The target was a putative bacterial phage head-tail adaptor of the SPP1 family.

Target sequence: MKIKTDDIGFISFNDGVMFFGEIKTLLNTAKKKTGEEFTQKGKLFFKELSARESDVIIANNQGYRLDKKIQTYFRPEVSRKNKVKINNELFDIKSLDSDKKFMYIYLQKVGD

Starting binder: GKEEEIEEIRKEQKKIIDKYEKKLKAILKKNGSISPEELKEILQEADKELQEAIEGYDVDDDDDELKDLKRDFRDDLLKIVKKL

Modelled complex:
Amino acid sequence: MKIKTDDIGFISFNDGVMFFGEIKTLLNTAKKKTGEEFTQKGKLFFKELSARESDVIIANNQGYRLDKKIQTYFRPEVSRKNKVKINNELFDIKSLDSDKKFMYIYLQKVGD
Amino acid sequence: GKEEEIEEIRKEQKKIIDKYEKKLKAILKKNGSISPEELKEILQEADKELQEAIEGYDVDDDDDELKDLKRDFRDDLLKIVKKL
Repeated sequence: MKIKTDDIGFISFNDGVMFFGEIKTLLNTAKKKTGEEFTQKGKLFFKELSARESDVIIANNQGYRLDKKIQTYFRPEVSRKNKVKINNELFDIKSLDSDKKFMYIYLQKVGD
Repeated sequence: GKEEEIEEIRKEQKKIIDKYEKKLKAILKKNGSISPEELKEILQEADKELQEAIEGYDVDDDDDELKDLKRDFRDDLLKIVKKL
């Protein structure tokens, strides 16, 4: 029984976890805003990718700064309206591409 | 608690390893060989299945046992490949 094993690599998503969800406005009994809460919808393990020159050009053309580019398995419940938390830092999803197997998520840190 | 959820993930992990070992052996028996591309896709499917299982549990993502479990999973898959 022979198997060619010269380059048996599969992509591992071990660089971290992203929590994705929505920001919920907190209201008191008088309906006045008292704060914001991150409502987690789920989590995905990710591989961090290096930005290509084309990624930076596209980000600049779309008016955002690319702070983190990540790859995950495809999950259709993730949308551009979601916020992302990685290591307790909050990010906006500025762009989201998929190829049926994986997603490529382009993140900008909130407050920068 | 946390210990119970890690134990359940270990059970899922073992089931996934057994499932994909059988799948790989069946392909070899039927076809005589497995291409590197087909093998990579099958291992990727196994990894996806484990990650989907873990996502269903409320465990600390930086838990040392979870990290060891994920590392052991990759090693076990590659060990199966080397035995084939």

All structures here were computed rather than measured, so every effect on binding is a prediction.

## Design 1

The first substitutions, K67→F and L84→M, were together predicted to improve binding. On the binder's third helix, K67 had lacked a steady partner, whereas phenylalanine lay against target N14, G16 and F45, plausibly burying its ring. At the binder's tail, M84 turned a glancing contact with target M1 into packing and a backbone hydrogen bond. Both substitutions entered the running best.

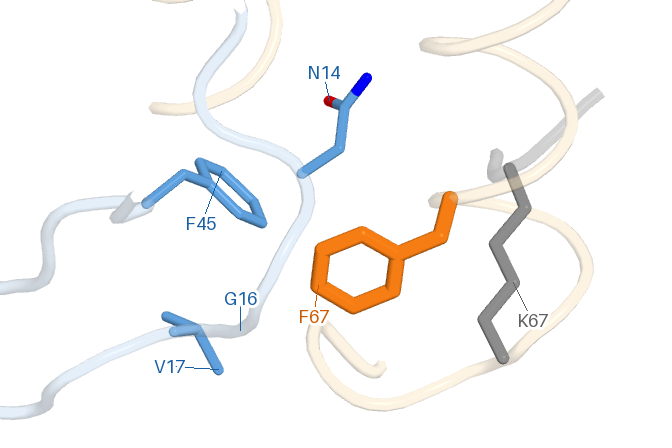
K67→F, with the old side chain gray, the new one orange, and target N14, G16, V17 and F45 blue. The close-ups each come from a single predicted structure, whose polar contacts are dashed; the description keeps to bonds found in a majority of the models.

## Design 2

Next, K48→E and E55→L, on the second helix, were predicted to boost binding, and both were kept. Binder E48 retained target Y73 and added a salt bridge to target K101. Position 55 traded a salt bridge with target R75 for packing against K43, L44 and F45. Either charge pairing or nonpolar burial could have helped.

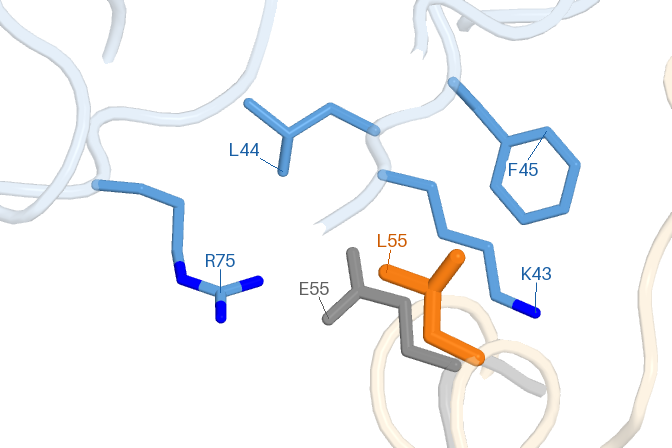
E55→L beside target K43, L44, F45 and R75.

## Design 3

I54→W with V59→L was predicted to impair binding severely, and the pair was dropped. Tryptophan still met target F45, but loop position 59 exchanged its F45 contact for a backbone hydrogen bond to target K43. Binder D61 also lost target F19 and N87. Perhaps the larger side chains crowded this patch and displaced the loop.

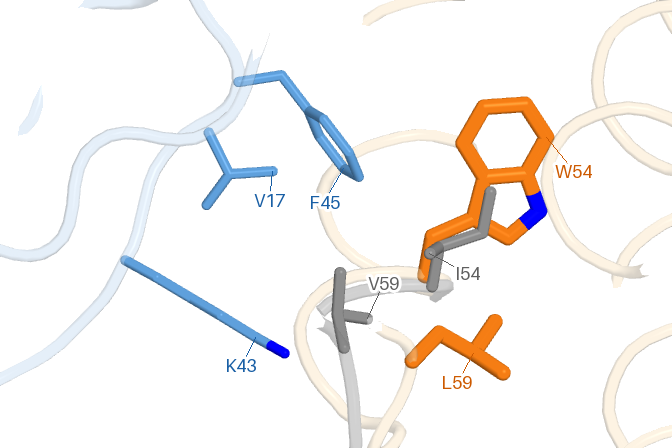
I54→W and V59→L near target V17, K43 and F45.

## Design 4

F67→S and L78→R were predicted to diminish binding sharply, so the running best stood. Serine lost the ring's contacts with target N14, G16, V17 and F45. Binder L78 had rested against target T5, I8 and F10, while arginine kept only I8, its charge probably a poor match for that largely nonpolar surface.

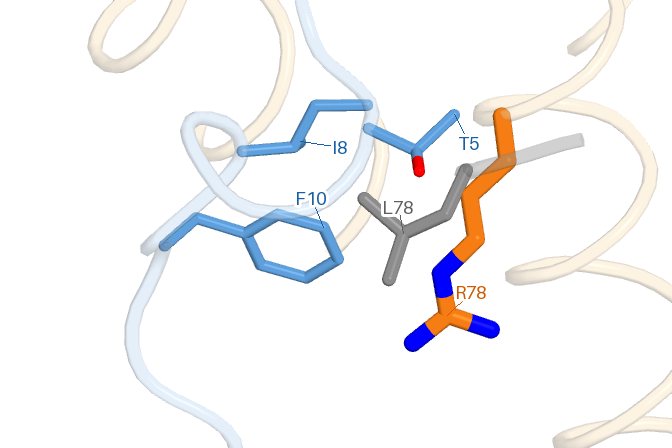
L78→R with target T5, I8 and F10.

## Design 5

With D61→N and K82→H, predicted binding stayed about the same. Asparagine left target F19 for G16, V17 and N87, hydrogen bonding to the last two, while histidine loosened the lysine's contact with target T5. The gains and losses may have balanced, and neither substitution was kept.

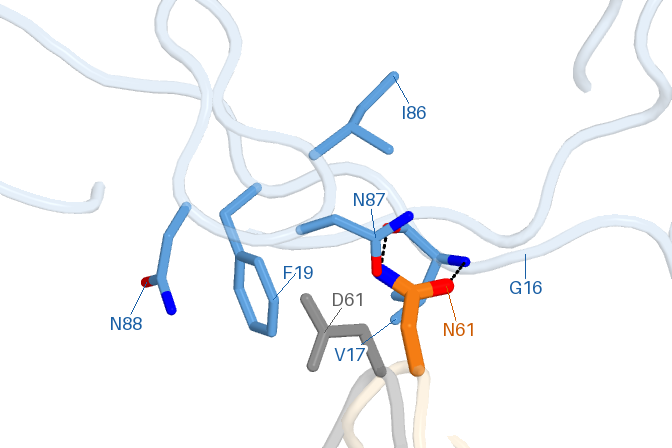
D61→N among target G16, V17, F19 and N87.

## Design 6

Q51→N, D61→I and L78→F made little predicted difference and were set aside. Binder N51 kept target F45 but lost Y73, and I61 exchanged target F19 and N87 for V17. Phenylalanine at 78 covered the same target residues as leucine, suggesting room for a larger nonpolar group.

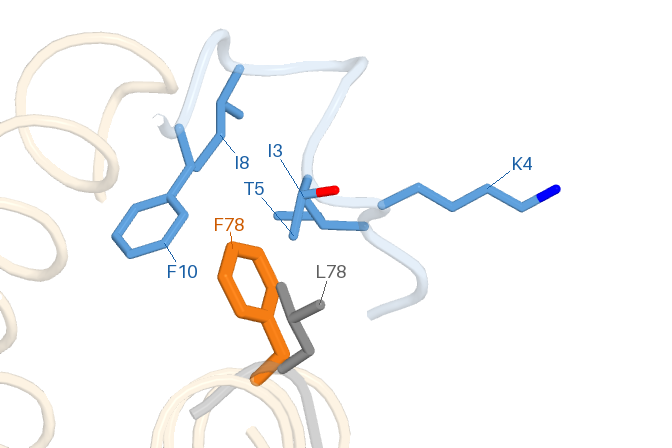
L78→F near target I3, T5, I8 and F10.

## Design 7

The combination of L55→I, F67→L and R71→E was predicted to impair binding greatly and was discarded. Isoleucine, which branches closer to the backbone, held target K43 but lost L44 and F45. Leucine at 67 found no steady partner, suggesting that hydrophobicity alone could not replace the ring. Position 71 gave up only a faint contact with target N14.

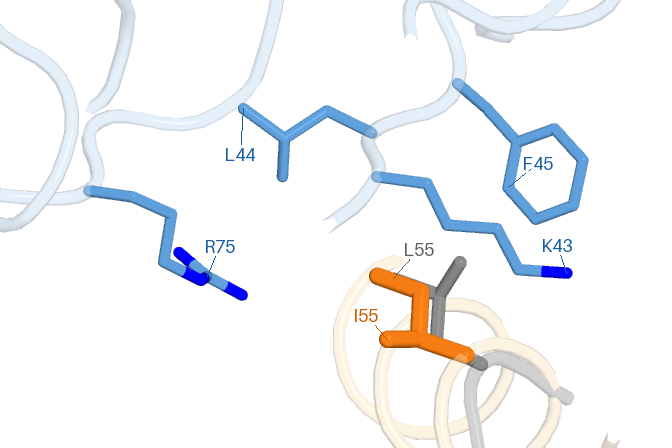
L55→I beside target K43, L44, F45 and R75.

## Design 8

Q51→N, D58→V and D63→L were predicted to improve binding, and all three joined the running best. The binder's two loop aspartates had made almost no contact. Now V58 nestled against target V17, F19, K43 and F45, its backbone hydrogen bonding to K43, and L63 reached target G16 and V17. Binder N51 kept the glutamine's partners, so covering nonpolar surface with the loop seemed the likelier explanation, though it was not isolated.

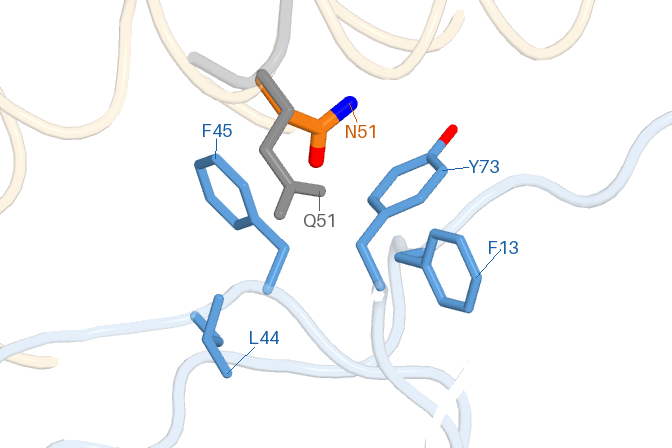
Q51→N with target F13, L44, F45 and Y73.

## Design 9

Together, Q13→A, G56→K and D61→I were predicted to diminish binding, and none was retained. No new side chain engaged the target steadily. The hydrogen bonds from binder D61 to target N87 and N88 vanished, and binder V58 lost target V17 and F19. Since D61→I had been tolerated earlier, losing the flexible glycine just before the loop may have contributed.

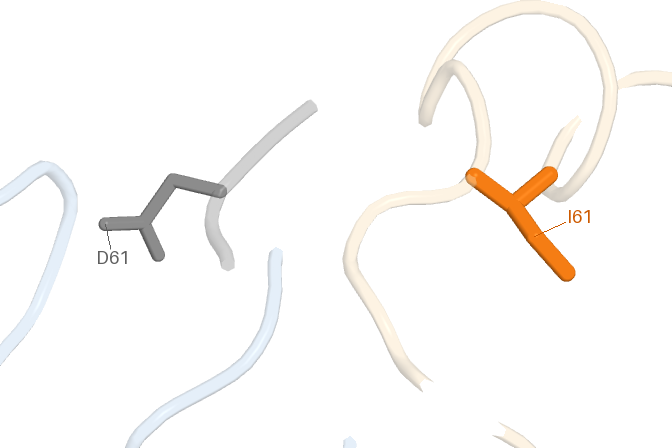
D61→I, with the old binder overlaid on the new pose and no target residue near enough to draw.

## Design 10

Predicted binding held roughly level after F67→Y and L78→V, leaving the running best in place. Tyrosine preserved contact with target N14, G16 and F45 and added a hydrogen bond to the G16 backbone. The shorter valine kept target I8 but lost F10. A second six-membered aromatic ring apparently suited position 67.

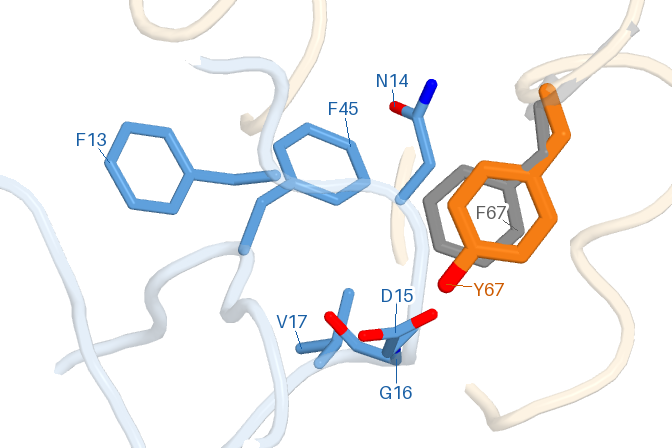
F67→Y against target N14, D15, G16 and F45.

## Design 11

D47→E and R71→M were predicted to leave binding essentially unchanged and were not adopted. The longer glutamate kept its hydrogen bond to target Y73 and reached S12 and the F13 backbone, while methionine settled against target N14. Losses elsewhere, including binder L55 leaving target L44, may have offset these additions.

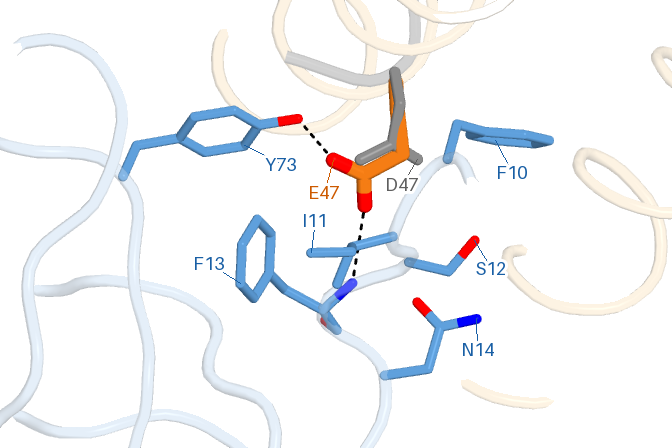
D47→E among target F10, S12, F13 and Y73.

## Design 12

L39→R, F67→H and L77→G were predicted to diminish binding drastically, and the running best remained. Arginine lost the leucine's contact with target I8. Histidine, smaller and more polar than phenylalanine, hydrogen bonded to target N14 but left D15, G16 and F45. Position 77 only grazed the target either way, although glycine could have destabilized the helix.

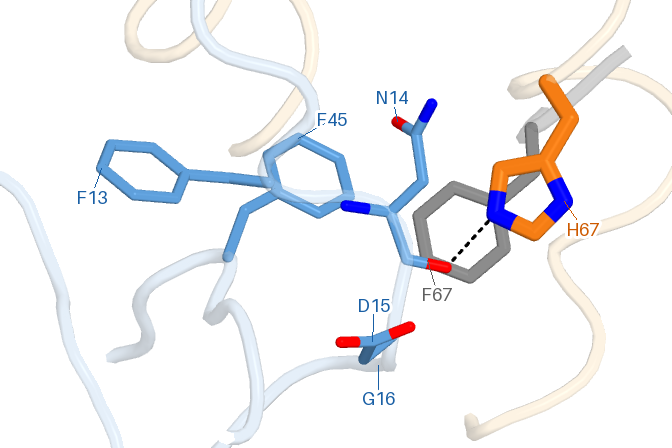
F67→H near target N14, D15, G16 and F45.

## Design 13

For E48→K and D61→E, the prediction was little change, and neither went forward. Restoring lysine removed salt bridges to target R75 and K101 but preserved the Y73 contacts. Binder E61 lost the aspartate's hydrogen bonds to target N87 and N88. Those polar links therefore looked dispensable, though a salt bridge from binder E41 to target K101 may have compensated.

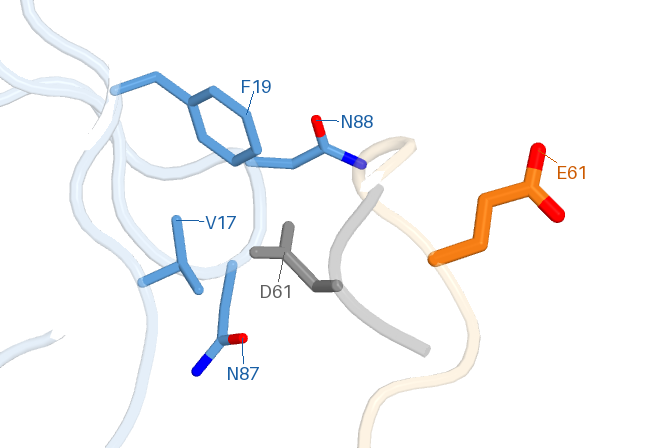
D61→E with target V17, F19, N87 and N88.

## Design 14

K40→R, D47→P and D61→E were predicted to impair binding heavily and were rejected. Arginine kept target G9 but lost F10, and E61 hydrogen bonded to target N88. Proline removed the aspartate's hydrogen bond to target Y73. Lacking a backbone amide hydrogen, it may also have distorted the second helix, making it the leading suspect.

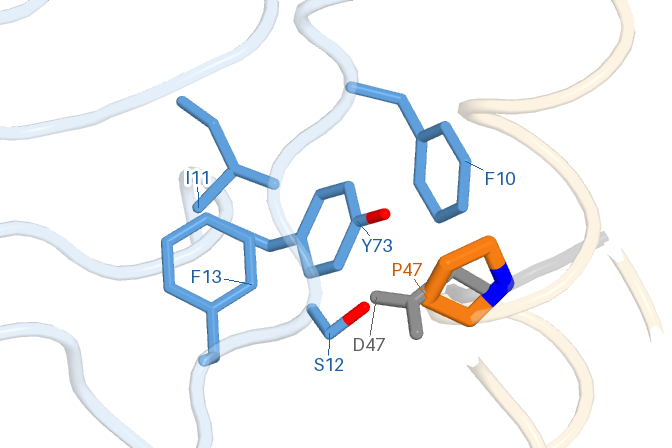
D47→P beside target F10, S12 and Y73.

## Design 15

The set R71→F, L77→M and L78→M was predicted to diminish binding and was not kept. Phenylalanine made firmer contact with target N14, but position 77 lost its faint touch on target F10, and M78 merely brushed I8 and F10, where leucine had sat snugly. Binder V58 also lost target F45. Looser packing at both patches might explain the decline.

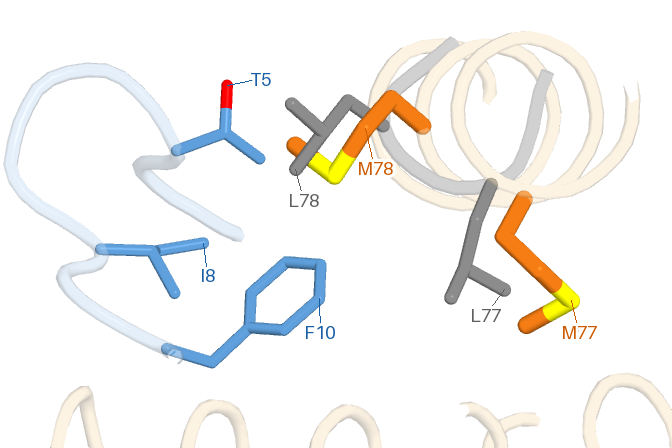
L77→M and L78→M near target T5, I8 and F10.

## Design 16

E48→M, L55→E and L63→D left predicted binding about where it was, so the running best stood. Methionine kept target Y73 without the salt bridges. Binder E55 retained target F45 and paired with R75, while D63 lost target G16 and V17. Neither leucine thus appeared essential in this setting, despite arriving in improved designs.

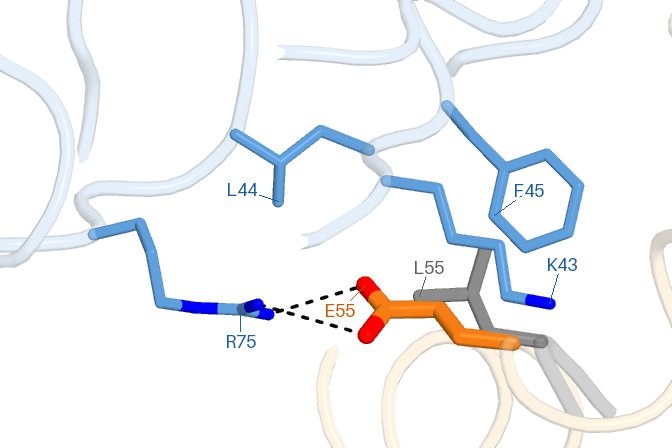
L55→E beside target K43, L44, F45 and R75.

## What the predictions favored

The best overall was design 8, predicted to improve binding greatly over the start, with a confidently modeled interface. It carried K48→E, Q51→N, E55→L, D58→V, D63→L, K67→F and L84→M.

Final binder: GKEEEIEEIRKEQKKIIDKYEKKLKAILKKNGSISPEELKEILQEADEELNEAILGYVVDDDLDELFDLKRDFRDDLLKIVKKM

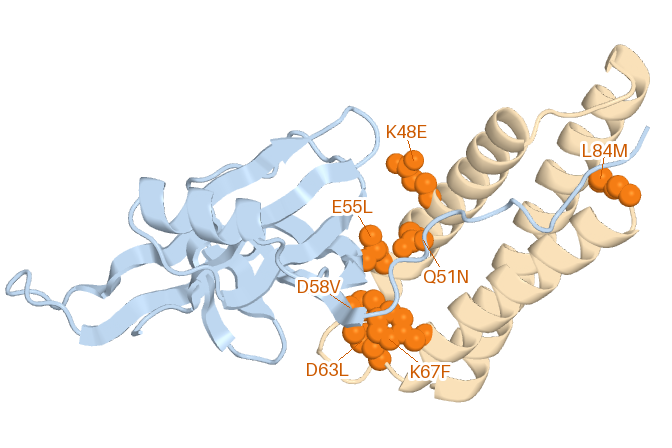
The final complex, with the target pale blue, the binder pale orange, and side chains that differ from the start as orange spheres.

Because substitutions always came in groups, each positional preference remained an inference. The predictions most consistently favored phenylalanine or tyrosine at binder position 67, against target N14, G16 and F45. They also favored modest nonpolar side chains around target F45, notably binder I54 and V58. Facing target I8 and F10, binder position 78 accepted leucine, phenylalanine or valine.

On the binder's second helix, the favored design used Q44, which was never varied, and an acidic residue at 47 to hydrogen bond with target Y73. Binder positions 48, 61 and 63 were more forgiving, and 55 accepted leucine or glutamate, both of which reached target F45.

The predictions argued against designs with serine, leucine or histidine at binder position 67, added bulk at 54 and 59 together, arginine at 39 or 78, or a helix-weakening proline at 47 or glycine at 77.